# Tuning a minibinder against a DUF1318 protein

The surface this binder covers belongs to a bacterial DUF1318 domain-containing protein. Most of it runs along one helix, where alanines, a proline and a valine form a low, greasy strip edged by polar side chains. Toward one end, the strip meets arginines and glutamates, some supplied by a neighboring helix.

Target sequence: MTHGRWLGYAALAVSLSACVTINVYFPAAATQRAADRIIQGVYGAKPGAAKPGAPVPTPGTPQGRAVPGDGPLVALLDFVIPPARAGADLDIRTPTIQAIRASLAVRHARLEPFYAGGAVGITRAGLLTVRDLAAVPLPRRNLVRRLVAEDNRDRNALYQAIAAANGHPEWESEIRRVFARRWIANAPAGWWYQAADGTWRRKK

The binder is a helical protein of 82 residues that meets this surface with its first two helices.

Starting binder: SYEEELVRLSSILLRAMRLAKELEKESDDRELITAAKEAVDAMFDAYDAFQKAGDDRRAQRRARREFDRHYRRFERLMRRAR

Co-folded model of the target and the binder:
Amino acid sequence: MTHGRWLGYAALAVSLSACVTINVYFPAAATQRAADRIIQGVYGAKPGAAKPGAPVPTPGTPQGRAVPGDGPLVALLDFVIPPARAGADLDIRTPTIQAIRASLAVRHARLEPFYAGGAVGITRAGLLTVRDLAAVPLPRRNLVRRLVAEDNRDRNALYQAIAAANGHPEWESEIRRVFARRWIANAPAGWWYQAADGTWRRKK
Amino acid sequence: SYEEELVRLSSILLRAMRLAKELEKESDDRELITAAKEAVDAMFDAYDAFQKAGDDRRAQRRARREFDRHYRRFERLMRRAR
């Protein structure tokens, strides 16, 4: 009888250790870096659009900003300087992820006027919604609904694809939460977003 | 591959959209501007159909032909603008 209780305690201890291990290993900082890289590429795909990383440098700003002429893949030159890496980056270069990034960038060019006009807003769930259809001229209302639906399909596919590419399908919900914050953080002034409490606010 | 093709078509589309926007700023020819914008919109629709095709090779080929057709039309319009 006493030996059976020891086996029960050992099984419980191992189970508890496994749960703690899973929770400790989500790479939030690496996920934020991956999210910012993807989102800045999506928002910056249209020349002169509200590209979040294109402010003119001011005196005292450390140099590190590439010229955002969005020449073809010129952003690749920015990685030539070997940075000291503080941790493993997530893999965001698989063919599937690259195709989703390209699709998001192409569609963003069509979505941008609707963000700027306030018809489309960024949700707290890492997705888009038509928050004000009345701001859309009648002939374009079916278009904007379709663009939002298609973008949300790609956003959901992106979160799943990143989790899968890094060998951790169980990270999808945490990846979504990080992206939800980073879509908003990278958005230019004037765009509408949903705060954590569900209220709509305008980026400053 | 299918993914590589999507990336390549996206690059063509983004360039076409930039050129159409430049045309709108520089030209007084309303008919030409409208036609260029319509060609770009048709290229977007073909791109979306290509993405939705997934593994369906027949649907991929149809969407690619439509994309190429509208892209050639766009190129002709841009040559007229010079």

All structures and outcomes here are computed, so however believable they look, they are predictions rather than measurements. Each mutant is built on the template, meaning the best design so far, and is compared with it.

## Around the central valine

The first mutant is F44Y+Y47L, in binder helix 2. F44 lies against target V106 and R110, and Y47 against target S103 and V106. Taken as a pair, the substitutions appear to disfavor predicted binding. Y44 keeps the same partners, but L47 reaches only the valine. The binder shifts, and D45 loses its salt bridge to target R146, while Q51 loses its hydrogen bond to target D154. Leucine may be too short to replace the ring at 47, although the two changes cannot be separated.

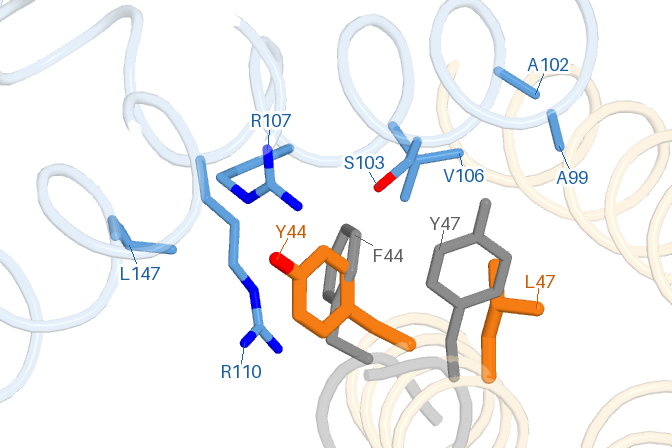
F44Y+Y47L near target S103, V106 and R110, with old side chains in gray, new ones in orange and target residues in blue. Each close-up shows one of several predicted models, with close polar atoms joined by dashes; the text goes by what most predictions agree on, which may be fewer bonds.

S10Y+F44W enlarges S10, which rests on target A102, and F44, which covers target V106 and R110. With both in place, predicted binding falls sharply, and no reliable bound arrangement emerges. A serine facing an alanine suggests that the helices approach closely, leaving little room for tyrosine. The tryptophan could add crowding of its own.

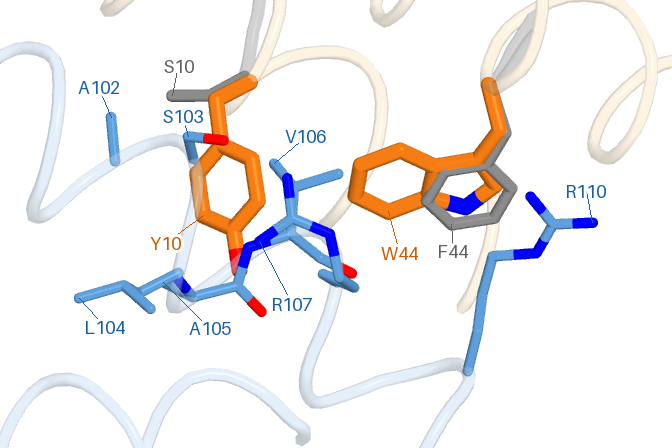
S10Y+F44W laid onto the template's pose, near target A102, V106 and R110.

S10D+M17Q+Q51E+E75L spans three binder helices. S10 touches target A102, M17 touches target A109, and Q51 hydrogen-bonds to target S103 and D154, while E75 has no regular partner. In this mutant, modelled recognition of the target is much poorer than in the template, and the binder cannot be placed with confidence. Plausible costs include burying a charge at 10, weakening a nonpolar contact at 17 and setting an acid beside target D154.

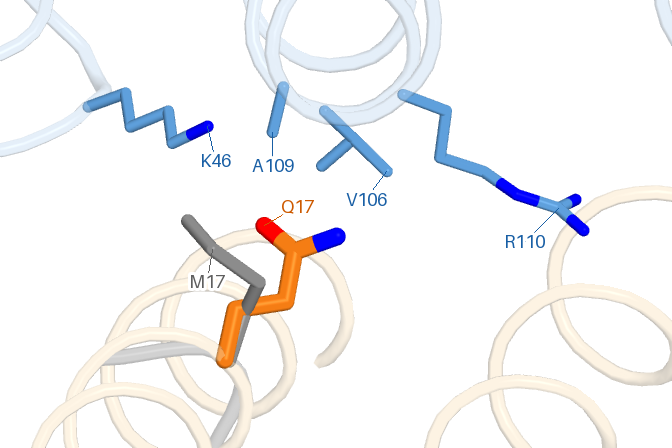
M17Q laid onto the template's pose, near target V106, A109 and R110.

## Along the nonpolar strip

E3L+F44Y changes E3, which lies on target P95 and A99, and revisits F44, beside target V106 and R110. Computed binding strength seems higher than for the template, so this mutant takes over and both substitutions are carried forward. L3 touches target P95, and Y44 retains the old ring's partners. In the shifted pose, L14 gains target A105, though other contacts lapse, including the salt bridge from D45 to target R146. Leucine may suit the proline ring better than a charged glutamate does, but the tyrosine could also contribute.

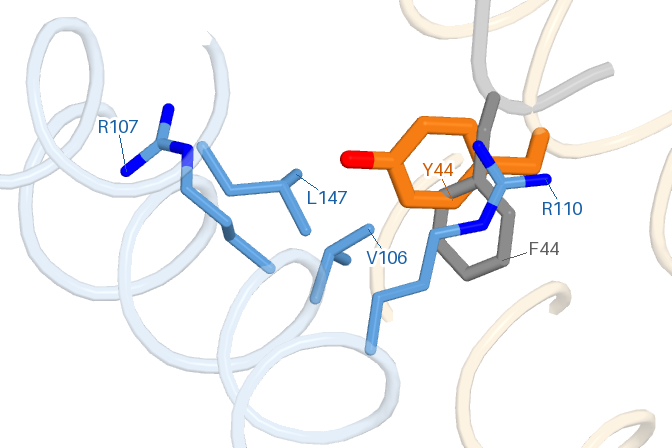
F44Y among target V106, R107, R110 and L147.

L13F+L14M+Y44F+Y47F alters the binder residues surrounding target V106. Of these, L14 also touches target A105, and Y44 target R110. The combination greatly reduces predicted affinity. The binder moves, so that F13 adds target R110, F44 adds target L147, and M14 trades the valine for target A109. Meanwhile V7 loses target Q98 and A99. The reshaped cluster may lift that part of helix 1 away, which suggests that hydrophobic side chains also need the proper shape.

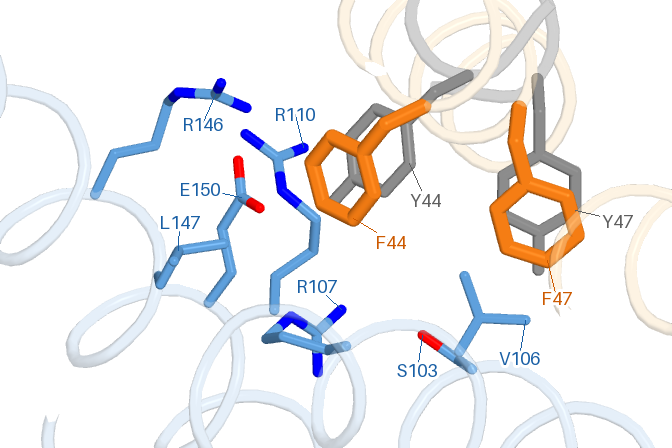
Y44F+Y47F near target S103, V106, R110 and L147.

In S10T+M17I+Y47L+K52A, the first three positions start out on target A102, A109 and V106, respectively, and K52 forms a salt bridge with target E150. Adding this set to the binder is expected to make binding far weaker. No dependable complex is found. Threonine and isoleucine branch close to the backbone and may fit badly between closely packed helices, while alanine cannot keep the salt bridge.

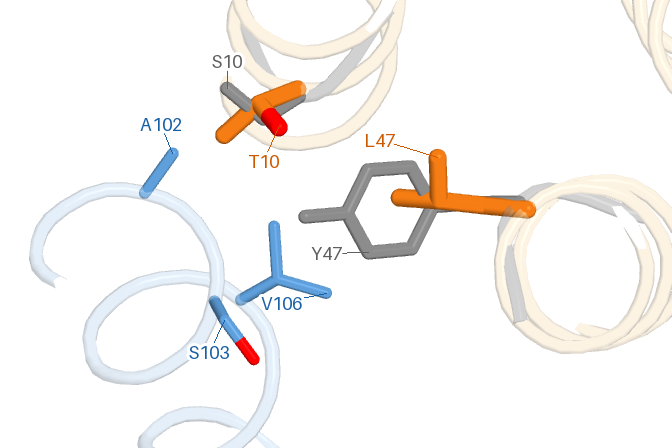
S10T+Y47L laid onto the template's pose, near target A102, S103 and V106.

V7L+R18A replaces V7, which sits on target Q98 and A99, and R18, which has no stable contact in this template. Taken together, these changes appear to strongly disfavor modelled binding. L7 only grazes target Q98 and A102, so leucine may fit this spot less well than the compact valine. Yet new contacts appear elsewhere, including a hydrogen bond from Y44 to target R107, and the contacts do not explain so large a loss.

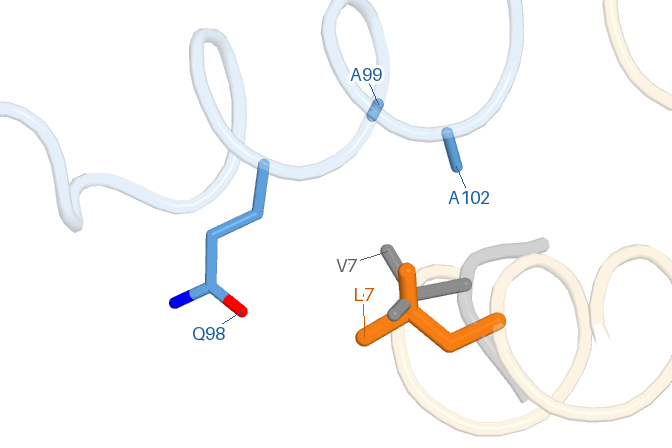
V7L beside target Q98, A99 and A102.

L3V+S10R+D45H+K52M reaches both ends of the site. L3 touches target P95, S10 faces target A102, D45 brushes target R110, and K52 pairs with target E150. With these substitutions in place, predicted binding drops steeply, and the binder's position becomes uncertain. Arginine is probably too large for position 10, and the helix 2 changes remove charges that complement the target.

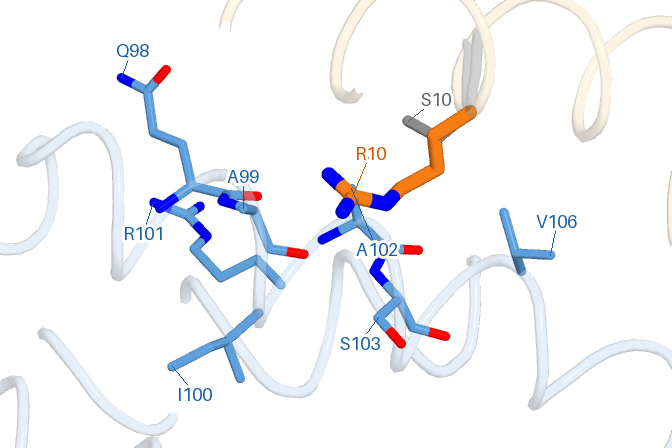
S10R laid onto the template's pose, near target A99, A102 and S103.

L3I+V7L exchanges aliphatic side chains at L3, on target P95, and V7, on target Q98 and A99. Predicted recognition is poorer than in the template. The pose shifts, with I3 still on the proline and L7 retaining only target Q98. Both mutants carrying L7 lose ground, which hints that valine fits better, though neither tests that change alone.

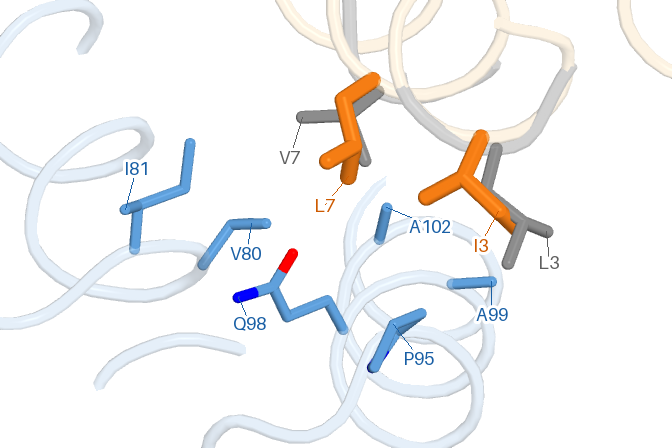
L3I+V7L near target P95, Q98 and A99, with the old binder laid onto the new pose.

## The middle of the target helix

L14Y+Y44R+D45V+Y47F again surrounds target V106, which L14, Y44 and Y47 all touch. L14 also meets target A105, while Y44 and, faintly, D45 meet target R110. Computed binding strength seems far lower than for the template, with no trustworthy pose to inspect. Placing an arginine beside target R110 while deleting a nearby acid probably creates repulsion, and tyrosine may be too bulky at 14.

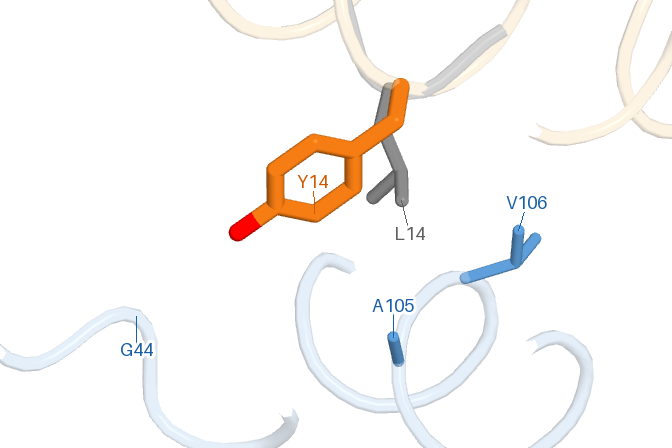
L14Y laid onto the template's pose, beside target A105 and V106.

L13K+L14F replaces two leucines that lie on target V106, the second also on target A105. The pair severely reduces predicted affinity, and the binder finds no well-defined position. Lysine likely brings a charge onto nonpolar surface, where little compensates for the water it must shed. The rigid phenylalanine ring may also hold the helices apart.

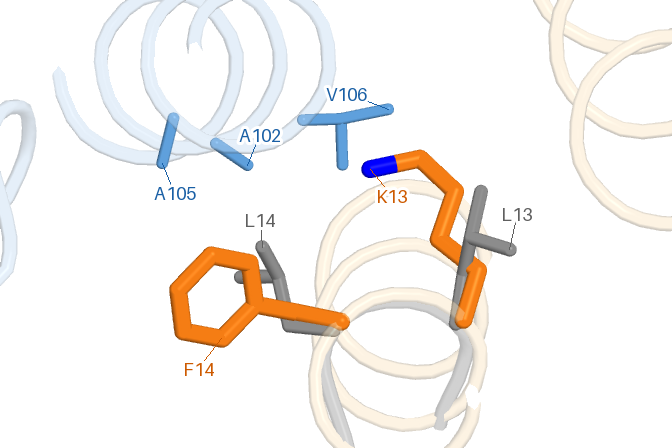
L13K+L14F laid onto the template's pose, near target A102, A105 and V106.

## The strip and its polar borders

V7K+D48A changes V7, on target Q98 and A99, and D48, which sits near the like charge of target E150. Adding these substitutions should, by prediction, make binding much weaker. K7 keeps the valine's partners, and A48 hardly reaches the glutamate. As the binder shifts, Y44 gains target R107 and L147, but K52 loses its salt bridge to target E150. Any relief from removing the acid seems outweighed, perhaps by that lost pairing or by the charge at 7.

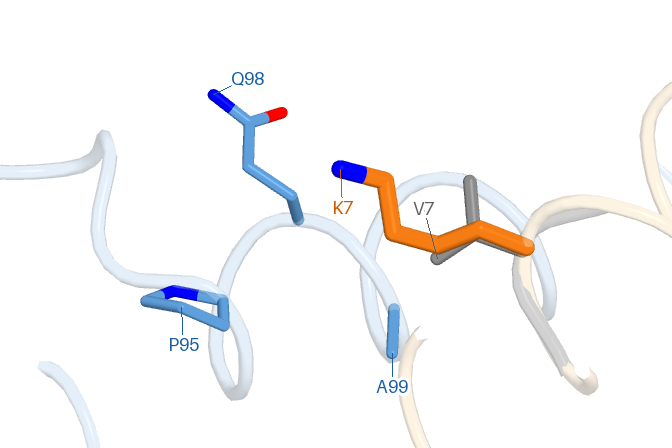
V7K near target P95, Q98 and A99, with the old binder laid onto the new pose.

L3K+S10A+A42G+Q51R alters L3 on target P95, S10 on target A102, and Q51, which hydrogen-bonds to target S103. A42 has no consistent partner. Modelled recognition is improved over the template, and all four substitutions are carried forward. In an adjusted pose, K3 lies along target P95, T96 and A99 and hydrogen-bonds to the threonine. Lysine may suit this spot because it offers both a nonpolar stem and a polar tip. A10 stays on target A102, plausibly benefiting from being small, nonpolar and helix-favoring. G42 makes no steady contact and R51 sits near the like charge of target R107, so the contacts offer no reason to think those two help.

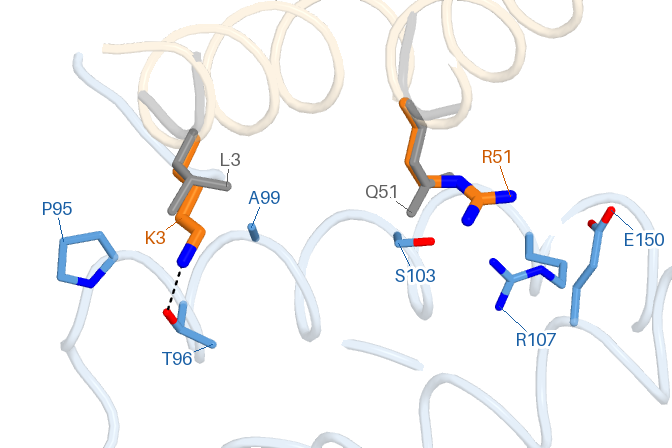
L3K+Q51R near target P95, T96, S103 and R107, with the old binder laid onto the new pose.

A10L+L13Y+R15W+R18E lies entirely in binder helix 1. A10 touches target A102 and L13 touches target V106, while neither arginine has a lasting contact. Predicted binding strength seems far below that of the new template, and no convincing complex forms. As with the earlier enlargements at 10, crowding is a likely cause, though the other three changes may share the blame.

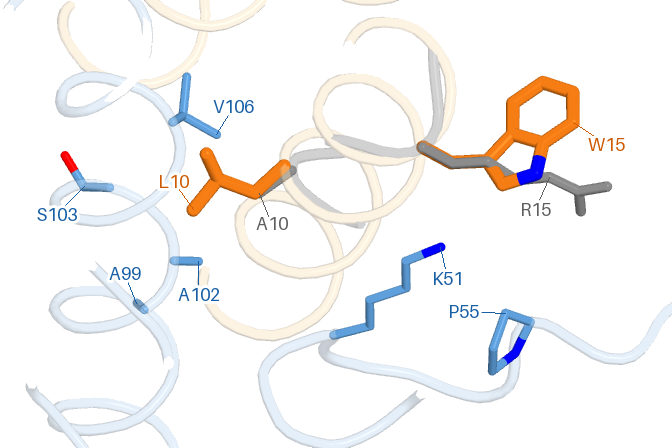
A10L+R15W laid onto the template's pose, with target K51, P55, A102 and V106.

K3L+K25R puts leucine back in place of K3, which contacts target P95, T96 and A99, and changes K25, which has no steady partner. The pair reduces predicted affinity. The pose shifts, and L3 touches only the proline, with no hydrogen bond to target T96. Since R25 also stays out of regular contact, the loss probably comes from position 3.

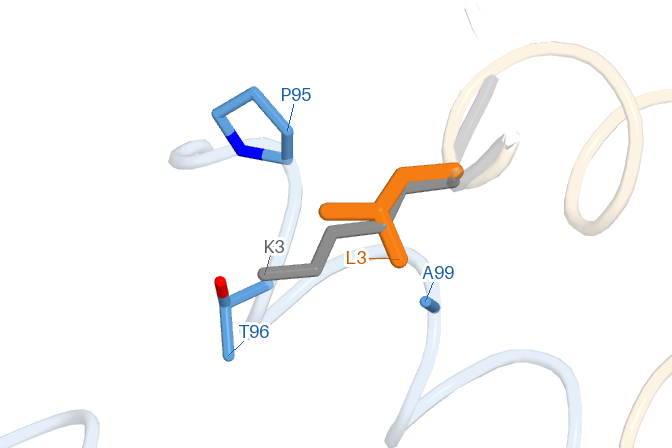
K3L beside target P95, T96 and A99.

## The whole interface

The best design is the starting binder with E3K+S10A+A42G+F44Y+Q51R. It is predicted to bind far better than the start, and its interface is modelled with confidence.

Final binder: SYKEELVRLASILLRAMRLAKELEKESDDRELITAAKEAVDGMYDAYDAFRKAGDDRRAQRRARREFDRHYRRFERLMRRAR

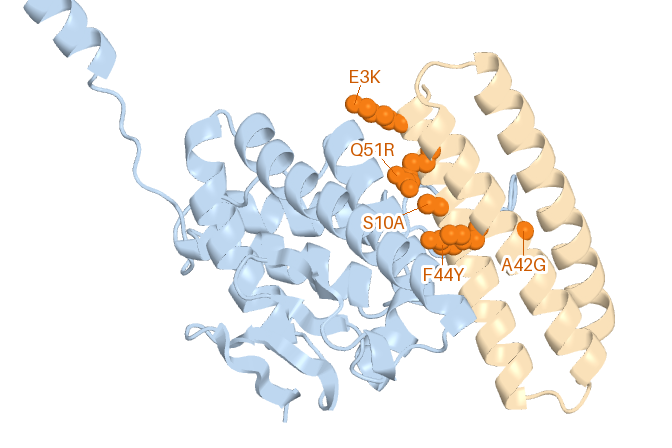
The final complex, with the target in pale blue, the binder in pale orange and side chains that differ from the start as orange spheres.

The predictions favor a binder whose first helix lies close along the target's nonpolar strip. That means lysine at 3 over target P95 and T96, a compact valine at 7, and a very small residue at 10 opposite target A102. Leucines at 13 and 14 and tyrosines at 44 and 47 enclose target V106, with methionine at 17 covering target A109. Around this core, the favored design keeps complementary charges: D41 and D45 pair with target R110, K21 with target E112, and K52 with target E150.

Because every mutant combines substitutions, these preferences are inferences. The most consistent is to avoid anything larger than alanine or serine at 10. The predictions also discourage longer side chains at 7, aromatic rings at 13 and 14, leucine at 47, new charges against the central valine, and loss of the salt bridge at 52.